# Mutating a nanobody against a galactitol transporter subunit

The target was the PTS galactitol transporter subunit IIB.

Target sequence: MAKKRVLVACGTSIATATHAANSVQDLAKDAGIEIETAQCKAAEIHGKIQTYSPHVIIAMTPVPDDLGVPTFNGVAFLSGIGLDQLKADILEELKKE

Starting nanobody, numbered sequentially along the chain: QVQLQESGGGLVQAGGSLRLSCAASGYTGTFDIMGWYRQAPGKEREFVAAIDVGGSTGYADSVKGRFTISRDNAKNTVYLQMNSLKPEDTAVYYCAASRGYTLIELMYWGQGTQVTVSS

Predicted starting complex, target first:
Amino acid sequence: MAKKRVLVACGTSIATATHAANSVQDLAKDAGIEIETAQCKAAEIHGKIQTYSPHVIIAMTPVPDDLGVPTFNGVAFLSGIGLDQLKADILEELKKE
Amino acid sequence: QVQLQESGGGLVQAGGSLRLSCAASGYTGTFDIMGWYRQAPGKEREFVAAIDVGGSTGYADSVKGRFTISRDNAKNTVYLQMNSLKPEDTAVYYCAASRGYTLIELMYWGQGTQVTVSS
Repeated sequence: MAKKRVLVACGTSIATATHAANSVQDLAKDAGIEIETAQCKAAEIHGKIQTYSPHVIIAMTPVPDDLGVPTFNGVAFLSGIGLDQLKADILEELKKE
Repeated sequence: QVQLQESGGGLVQAGGSLRLSCAASGYTGTFDIMGWYRQAPGKEREFVAAIDVGGSTGYADSVKGRFTISRDNAKNTVYLQMNSLKPEDTAVYYCAASRGYTLIELMYWGQGTQVTVSS
């Protein structure tokens, strides 16, 4: 089975990006979907997209809104605000193709 | 033309307090989420606090217990009460508002207000 690739873009806190990556791994595991995750700084996102080819981006800090990859605001993994909707929307995207 | 305008920034001594406000104009609906981010020199913008239309709140670990977010839905205004301020809280504070909960392209940003905490 082909794994979906999830890219987590972070600011200065690697811990928040790792937490979000782990949360997406848990979400995918509970749904029976295999994924891989990678992290980058938001400033490096264009280059990382070219080398990693993510199917989904989770932004923990502001990133451009025209990246050509479905991009979600991952702050809900930290804040709890809108978390159920975020999980549902990420899963919907991971189930495509 | 949605516009977000922050106010209430300034210079304060460590241990002091400030209250930030952010009013949205050019939008007649109610934003699902309003919040605050901050950016220190040489760093990327980071999450501080968020509040949804129903009043549920969330905070970055670095500000929990010291900062309180609130909103007035009728005025499309969000507030940040900042207590026990530390020099590391020095940053430009940006207001953010979003229609919807998840997609980054539905977010709007203010121009920022400077908060400087001296020791």

All structures and binding effects here came from computation rather than measurement.

## The CDR loops and the target's 81–89 stretch

Adding Y59F/T102K to the binder was predicted to weaken binding. In CDR3, T102 had made a backbone hydrogen bond with target N73, packed against Q85, L86 and D89, and hydrogen-bonded to D89. In CDR2, Y59 had only grazed target L78. The variant could not be placed reliably, so the cause stayed unclear, and the starting design remained the incumbent.

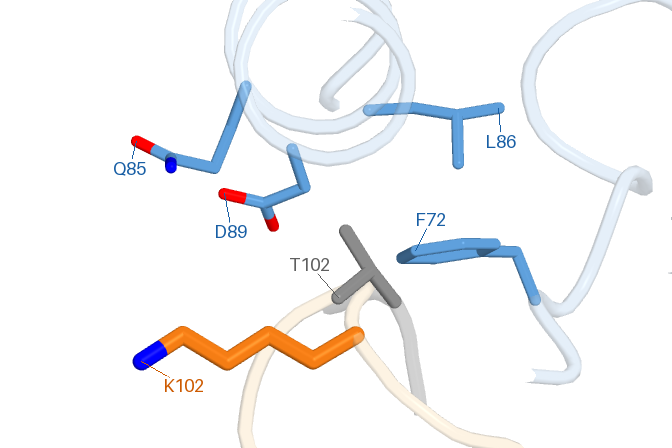
T102K near target F72, Q85, L86 and D89, with the old side chain gray, the new one orange and the target's residues blue. Each close-up shows one of several predicted models, with close polar atoms joined by dashes; the description keeps to bonds found in a majority of the models.

The D52W variant was dropped, with far worse predicted binding. This CDR2 aspartate had rested against target I81. No dependable pose emerged with tryptophan, which may have been too bulky for the space.

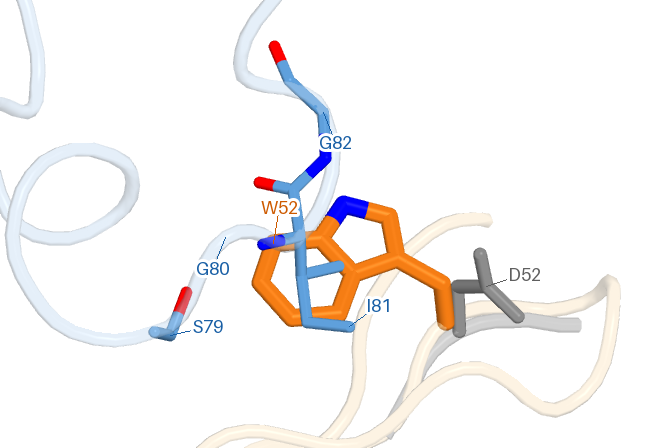
D52W laid onto the earlier design's pose, beside target S79, G80, I81 and G82.

With I33T/M107V, the binder's modelled hold was about the same, and the incumbent stayed. I33 in CDR1 had packed against target I81, and M107 in CDR3 against target N73. The smaller replacements only brushed those partners, suggesting that neither close contact was essential.

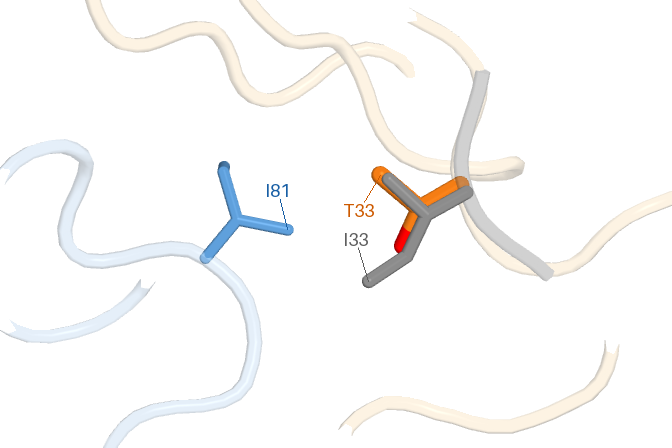
I33T beside target I81.

T57W/T102I weakened predicted binding and was discarded. Binder T57 had lightly touched target S79 and I81, while T102 carried a hydroxyl that isoleucine lacks. Added bulk at 57 or lost polarity at 102 could have mattered, but there was no trustworthy pose to inspect.

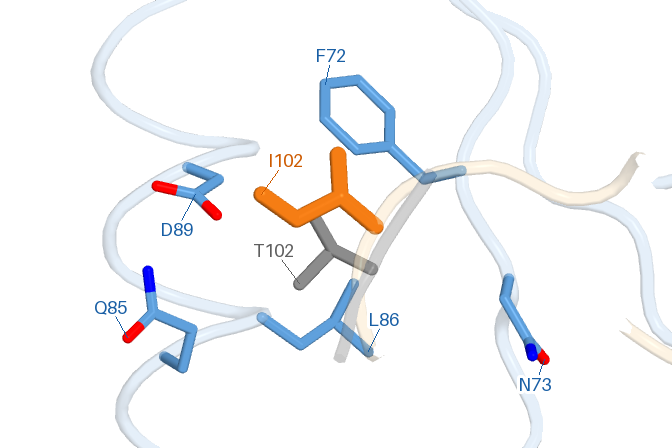
T102I among target F72, N73, Q85, L86 and D89.

## CDR3 and the target's strands

Adding S56I/I104V made no appreciable difference to computed binding, so neither mutation was kept. Binder position 56 skimmed target I81 before and after. At 104, valine retained the contact with target T71 and traded D65 for N73, while binder Y101 picked up target I81.

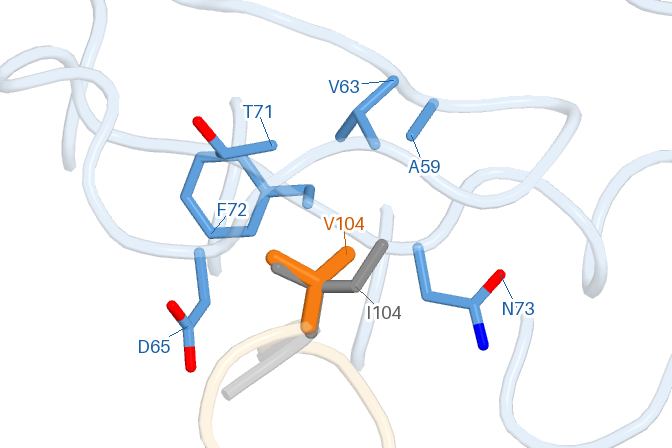
I104V near target A59, V63, D65, T71, F72 and N73.

The T30S/I104W variant was predicted to bind better and became the incumbent. Binder position 30 had no lasting target contact in either form. At 104, tryptophan left target D65 and T71 to lie across A59, M60, T61, P62, N73 and V75, hydrogen-bonding to the backbone of A59. Its broad ring and NH donor plausibly suited this mix of nonpolar surface and exposed backbone, though the paired mutations left the credit unsettled. Binder Y101 also gained packing with target I81, and binder T102 lost its packing with target D89 but kept the hydrogen bond.

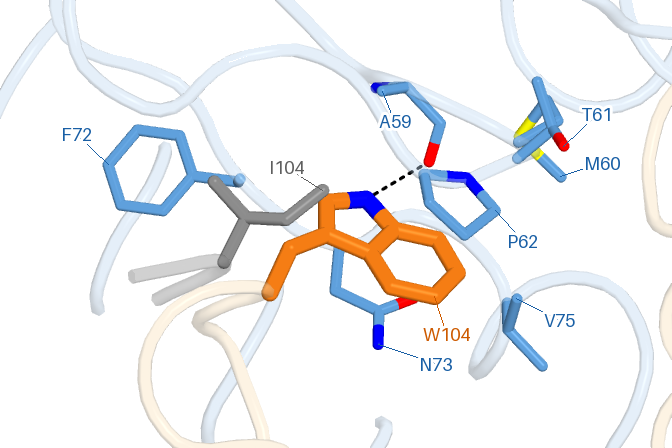
I104W with target A59, M60, T61, P62, F72, N73 and V75.

With T102Q/W104M, the modelled hold was looser, and the pair was set aside. Glutamine preserved the hydrogen bonds to target N73 and D89 but shifted its packing from Q85 and L86 to F72 and D89. Methionine kept only target A59 and N73, without the hydrogen bond, and binder K43 lost target T12. Either mutation could have been responsible.

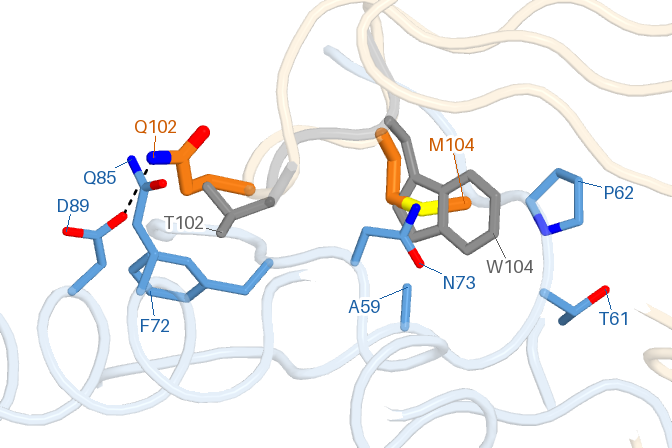
W104M and T102Q near target A59, T61, P62, F72, N73, Q85 and D89.

T102Y weakened computed binding and was not retained. Tyrosine kept the hydrogen bonds to target N73 and D89 and the packing with Q85 and L86, and added packing with F72 and D89. The contacts did not explain the loss, a reminder that touching more of a target need not mean fitting it better.

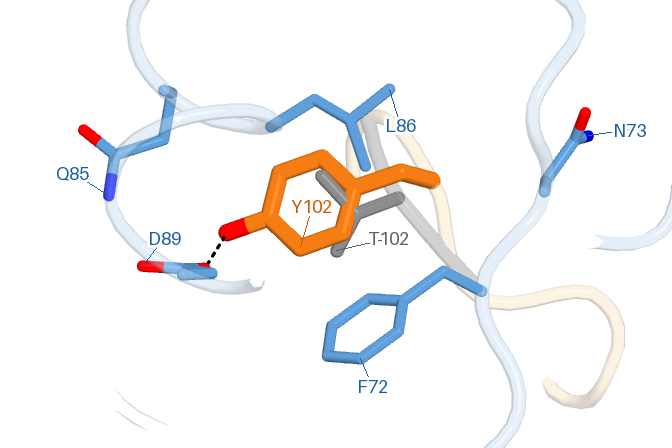
T102Y among target F72, N73, Q85, L86 and D89.

Adding E105R was expected to tighten binding, and this variant took over as the incumbent. The CDR3 glutamate had hardly reached target D65, whereas arginine packed against it. Replacing a negative charge with a positive one beside an aspartate probably turned repulsion into attraction.

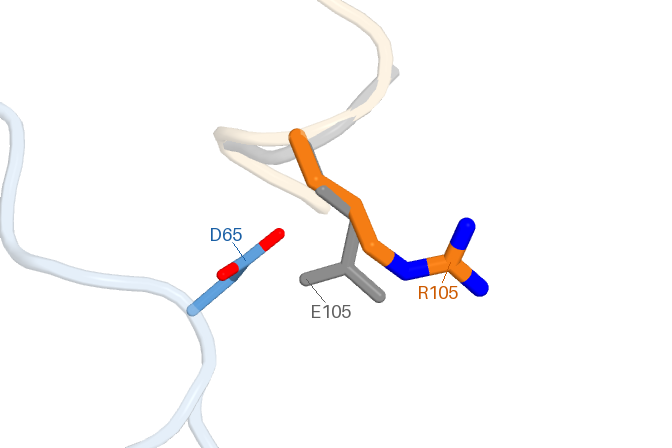
E105R beside target D65.

The W104I/R105E variant was rejected, with far weaker predicted binding. Restoring these starting residues moved position 104 onto target V63, D65 and T71, removed the hydrogen bond to A59, and left 105 without a stable partner. Binder T102 and M107 regained packing with target D89 and N73, respectively, but that did not compensate.

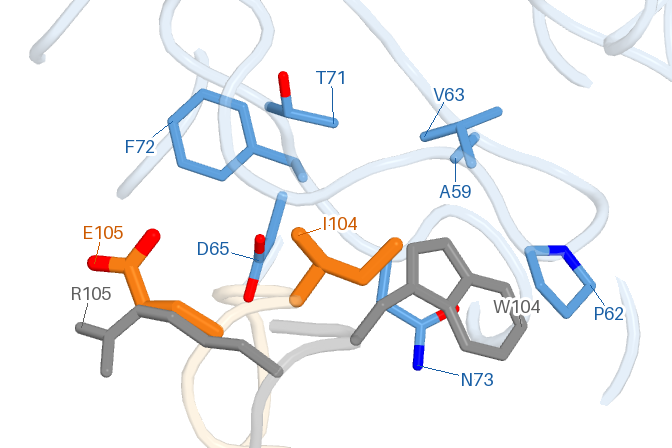
W104I and R105E near target A59, P62, V63, D65, T71, F72 and N73.

## CDR1 and CDR2 around target I81

With D52Y/T102I, the computed hold was much looser, and the incumbent stood. Binder D52 had only a glancing contact with target I81, while T102 had hydrogen-bonded to target N73 and D89. The variant's pose was uncertain. The result echoed the earlier aromatic at 52, although T102I could also have contributed.

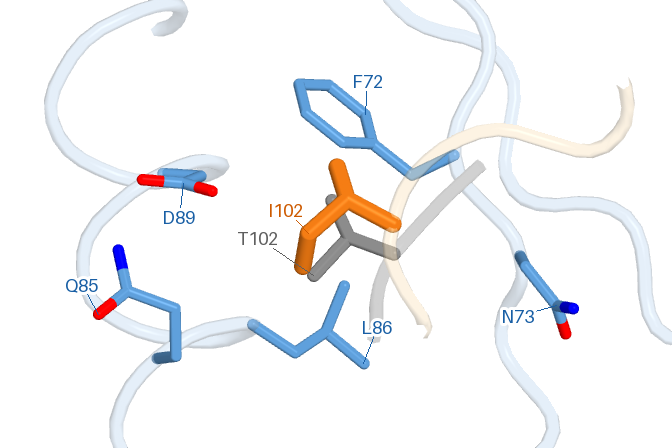
T102I with target F72, N73, Q85, L86 and D89.

I33L/L106S improved predicted binding, and both mutations joined the incumbent. Leucine at 33 packed against target I81 just as isoleucine had, and CDR3 position 106 made no persistent target contact before or after. The contacts did not reveal why the pair helped or which mutation mattered.

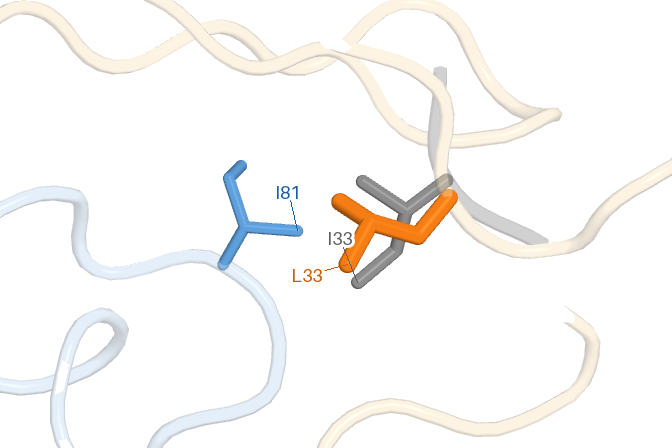
I33L beside target I81.

Adding D52F/Y59W was predicted to make binding far weaker, so neither was carried forward. Binder D52 and Y59 had merely grazed target I81 and L78, respectively, and the variant yielded no reliable pose. Every aromatic tried at 52 had come with a large loss, hinting at limited room or a need for the aspartate, though only D52W had been tested alone.

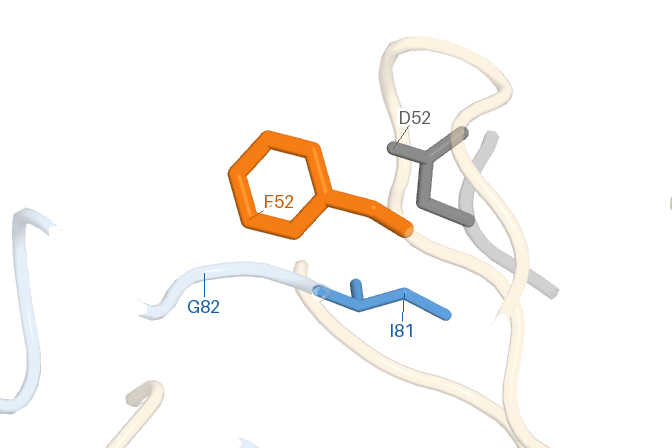
D52F near target I81 and G82.

## CDR3 side chains and the CDR2 edge

The W104Y variant was dropped, with much poorer modelled binding. Tyrosine still reached target A59 and P62 but exchanged M60, T61, N73 and V75 for V63, T71 and F72. It hydrogen-bonded to the backbones of V63 and T71 instead of A59. Binder D52 and M107 gained packing with target I81 and N73, respectively. An aromatic ring with a donor was apparently not enough without tryptophan's particular shape.

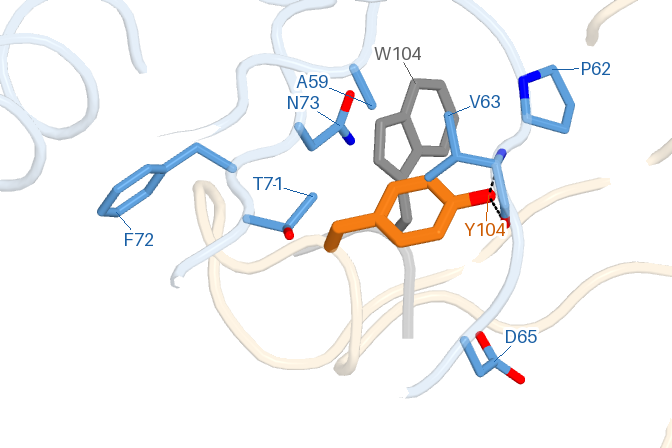
W104Y among target A59, P62, V63, D65, T71, F72 and N73.

With W104V, the predicted hold was far looser, and tryptophan stayed. Valine sat against target D65, T71 and N73, with a backbone hydrogen bond to T71. Binder Y37, D52 and M107 gained packing with target V75, I81 and N73, respectively. Losing the target's A59–P62 stretch probably outweighed those additions.

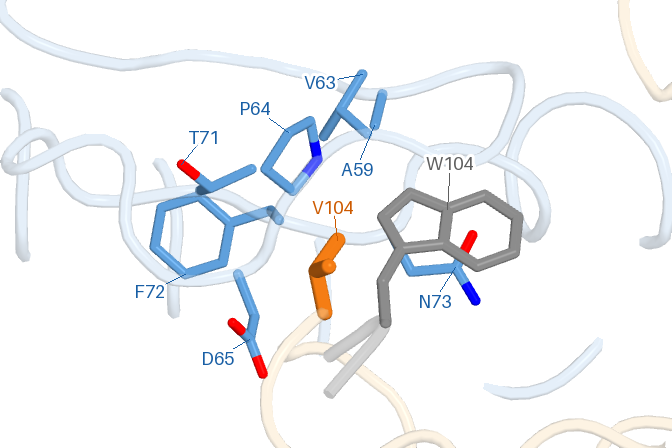
W104V near target A59, V63, P64, D65, T71, F72 and N73.

Y101L sharply weakened computed binding and was discarded. The CDR3 tyrosine had covered target I81 and G82, whereas leucine reached only G82. The longer, flat ring may have been needed to span this target loop.

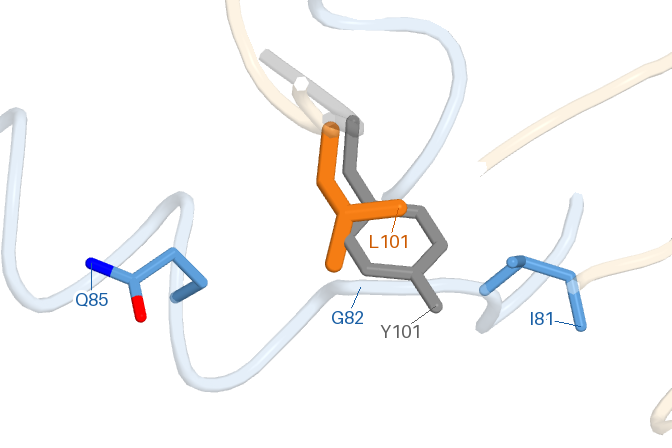
Y101L beside target I81, G82 and Q85.

Adding G58A/R105S was expected to weaken binding, leaving the incumbent unchanged. Alanine in CDR2 turned faint contacts with target S79 and I81 into closer packing, while serine at 105 scarcely touched target D65. Losing the positive charge was a plausible cause, though an effect of G58A could not be excluded.

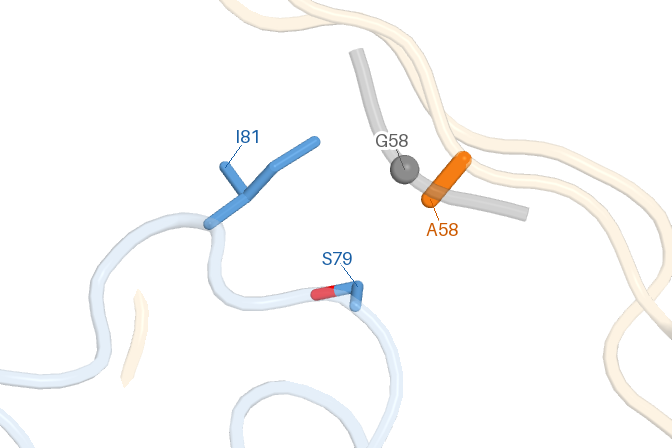
G58A beside target S79 and I81.

## The whole interface

The best design carried T30S/I33L/I104W/E105R/L106S. It was predicted to bind far better than the starting nanobody, with a confidently modelled interface.

Final sequence: QVQLQESGGGLVQAGGSLRLSCAASGYTGSFDLMGWYRQAPGKEREFVAAIDVGGSTGYADSVKGRFTISRDNAKNTVYLQMNSLKPEDTAVYYCAASRGYTLWRSMYWGQGTQVTVSS

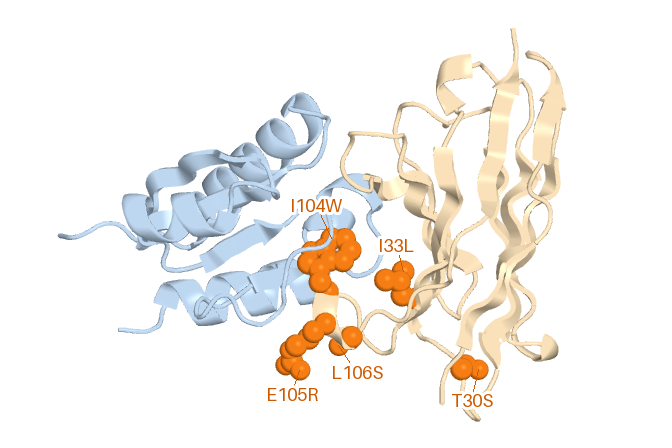
The final complex, with the target pale blue, the binder pale orange and side chains that differ from the start as orange spheres.

The predictions favored a binder anchored by CDR3. They preferred tryptophan at 104, covering target A59–P62, N73 and V75 and hydrogen-bonding to the A59 backbone. Alongside it, they favored tyrosine at 101 over target I81 and G82, a small polar threonine at 102 against target N73 and D89, and a positive arginine at 105 beside target D65.

Leucine at 33 met target I81, though its benefit was never separated from that of serine at 106. Other contacts went untested: binder L103 on target F72, and the framework's K43 and E44 on target T12 and G11, R45 on target T61 and P62, W109 on target P62, and F47 on target V75, L78 and S79.

The predictions argued against aromatics at binder position 52, larger residues at 102, smaller ones at 101 or 104, and a negative charge at 105. Extra contacts alone were a poor guide, as several variants gained them and were still predicted to bind worse.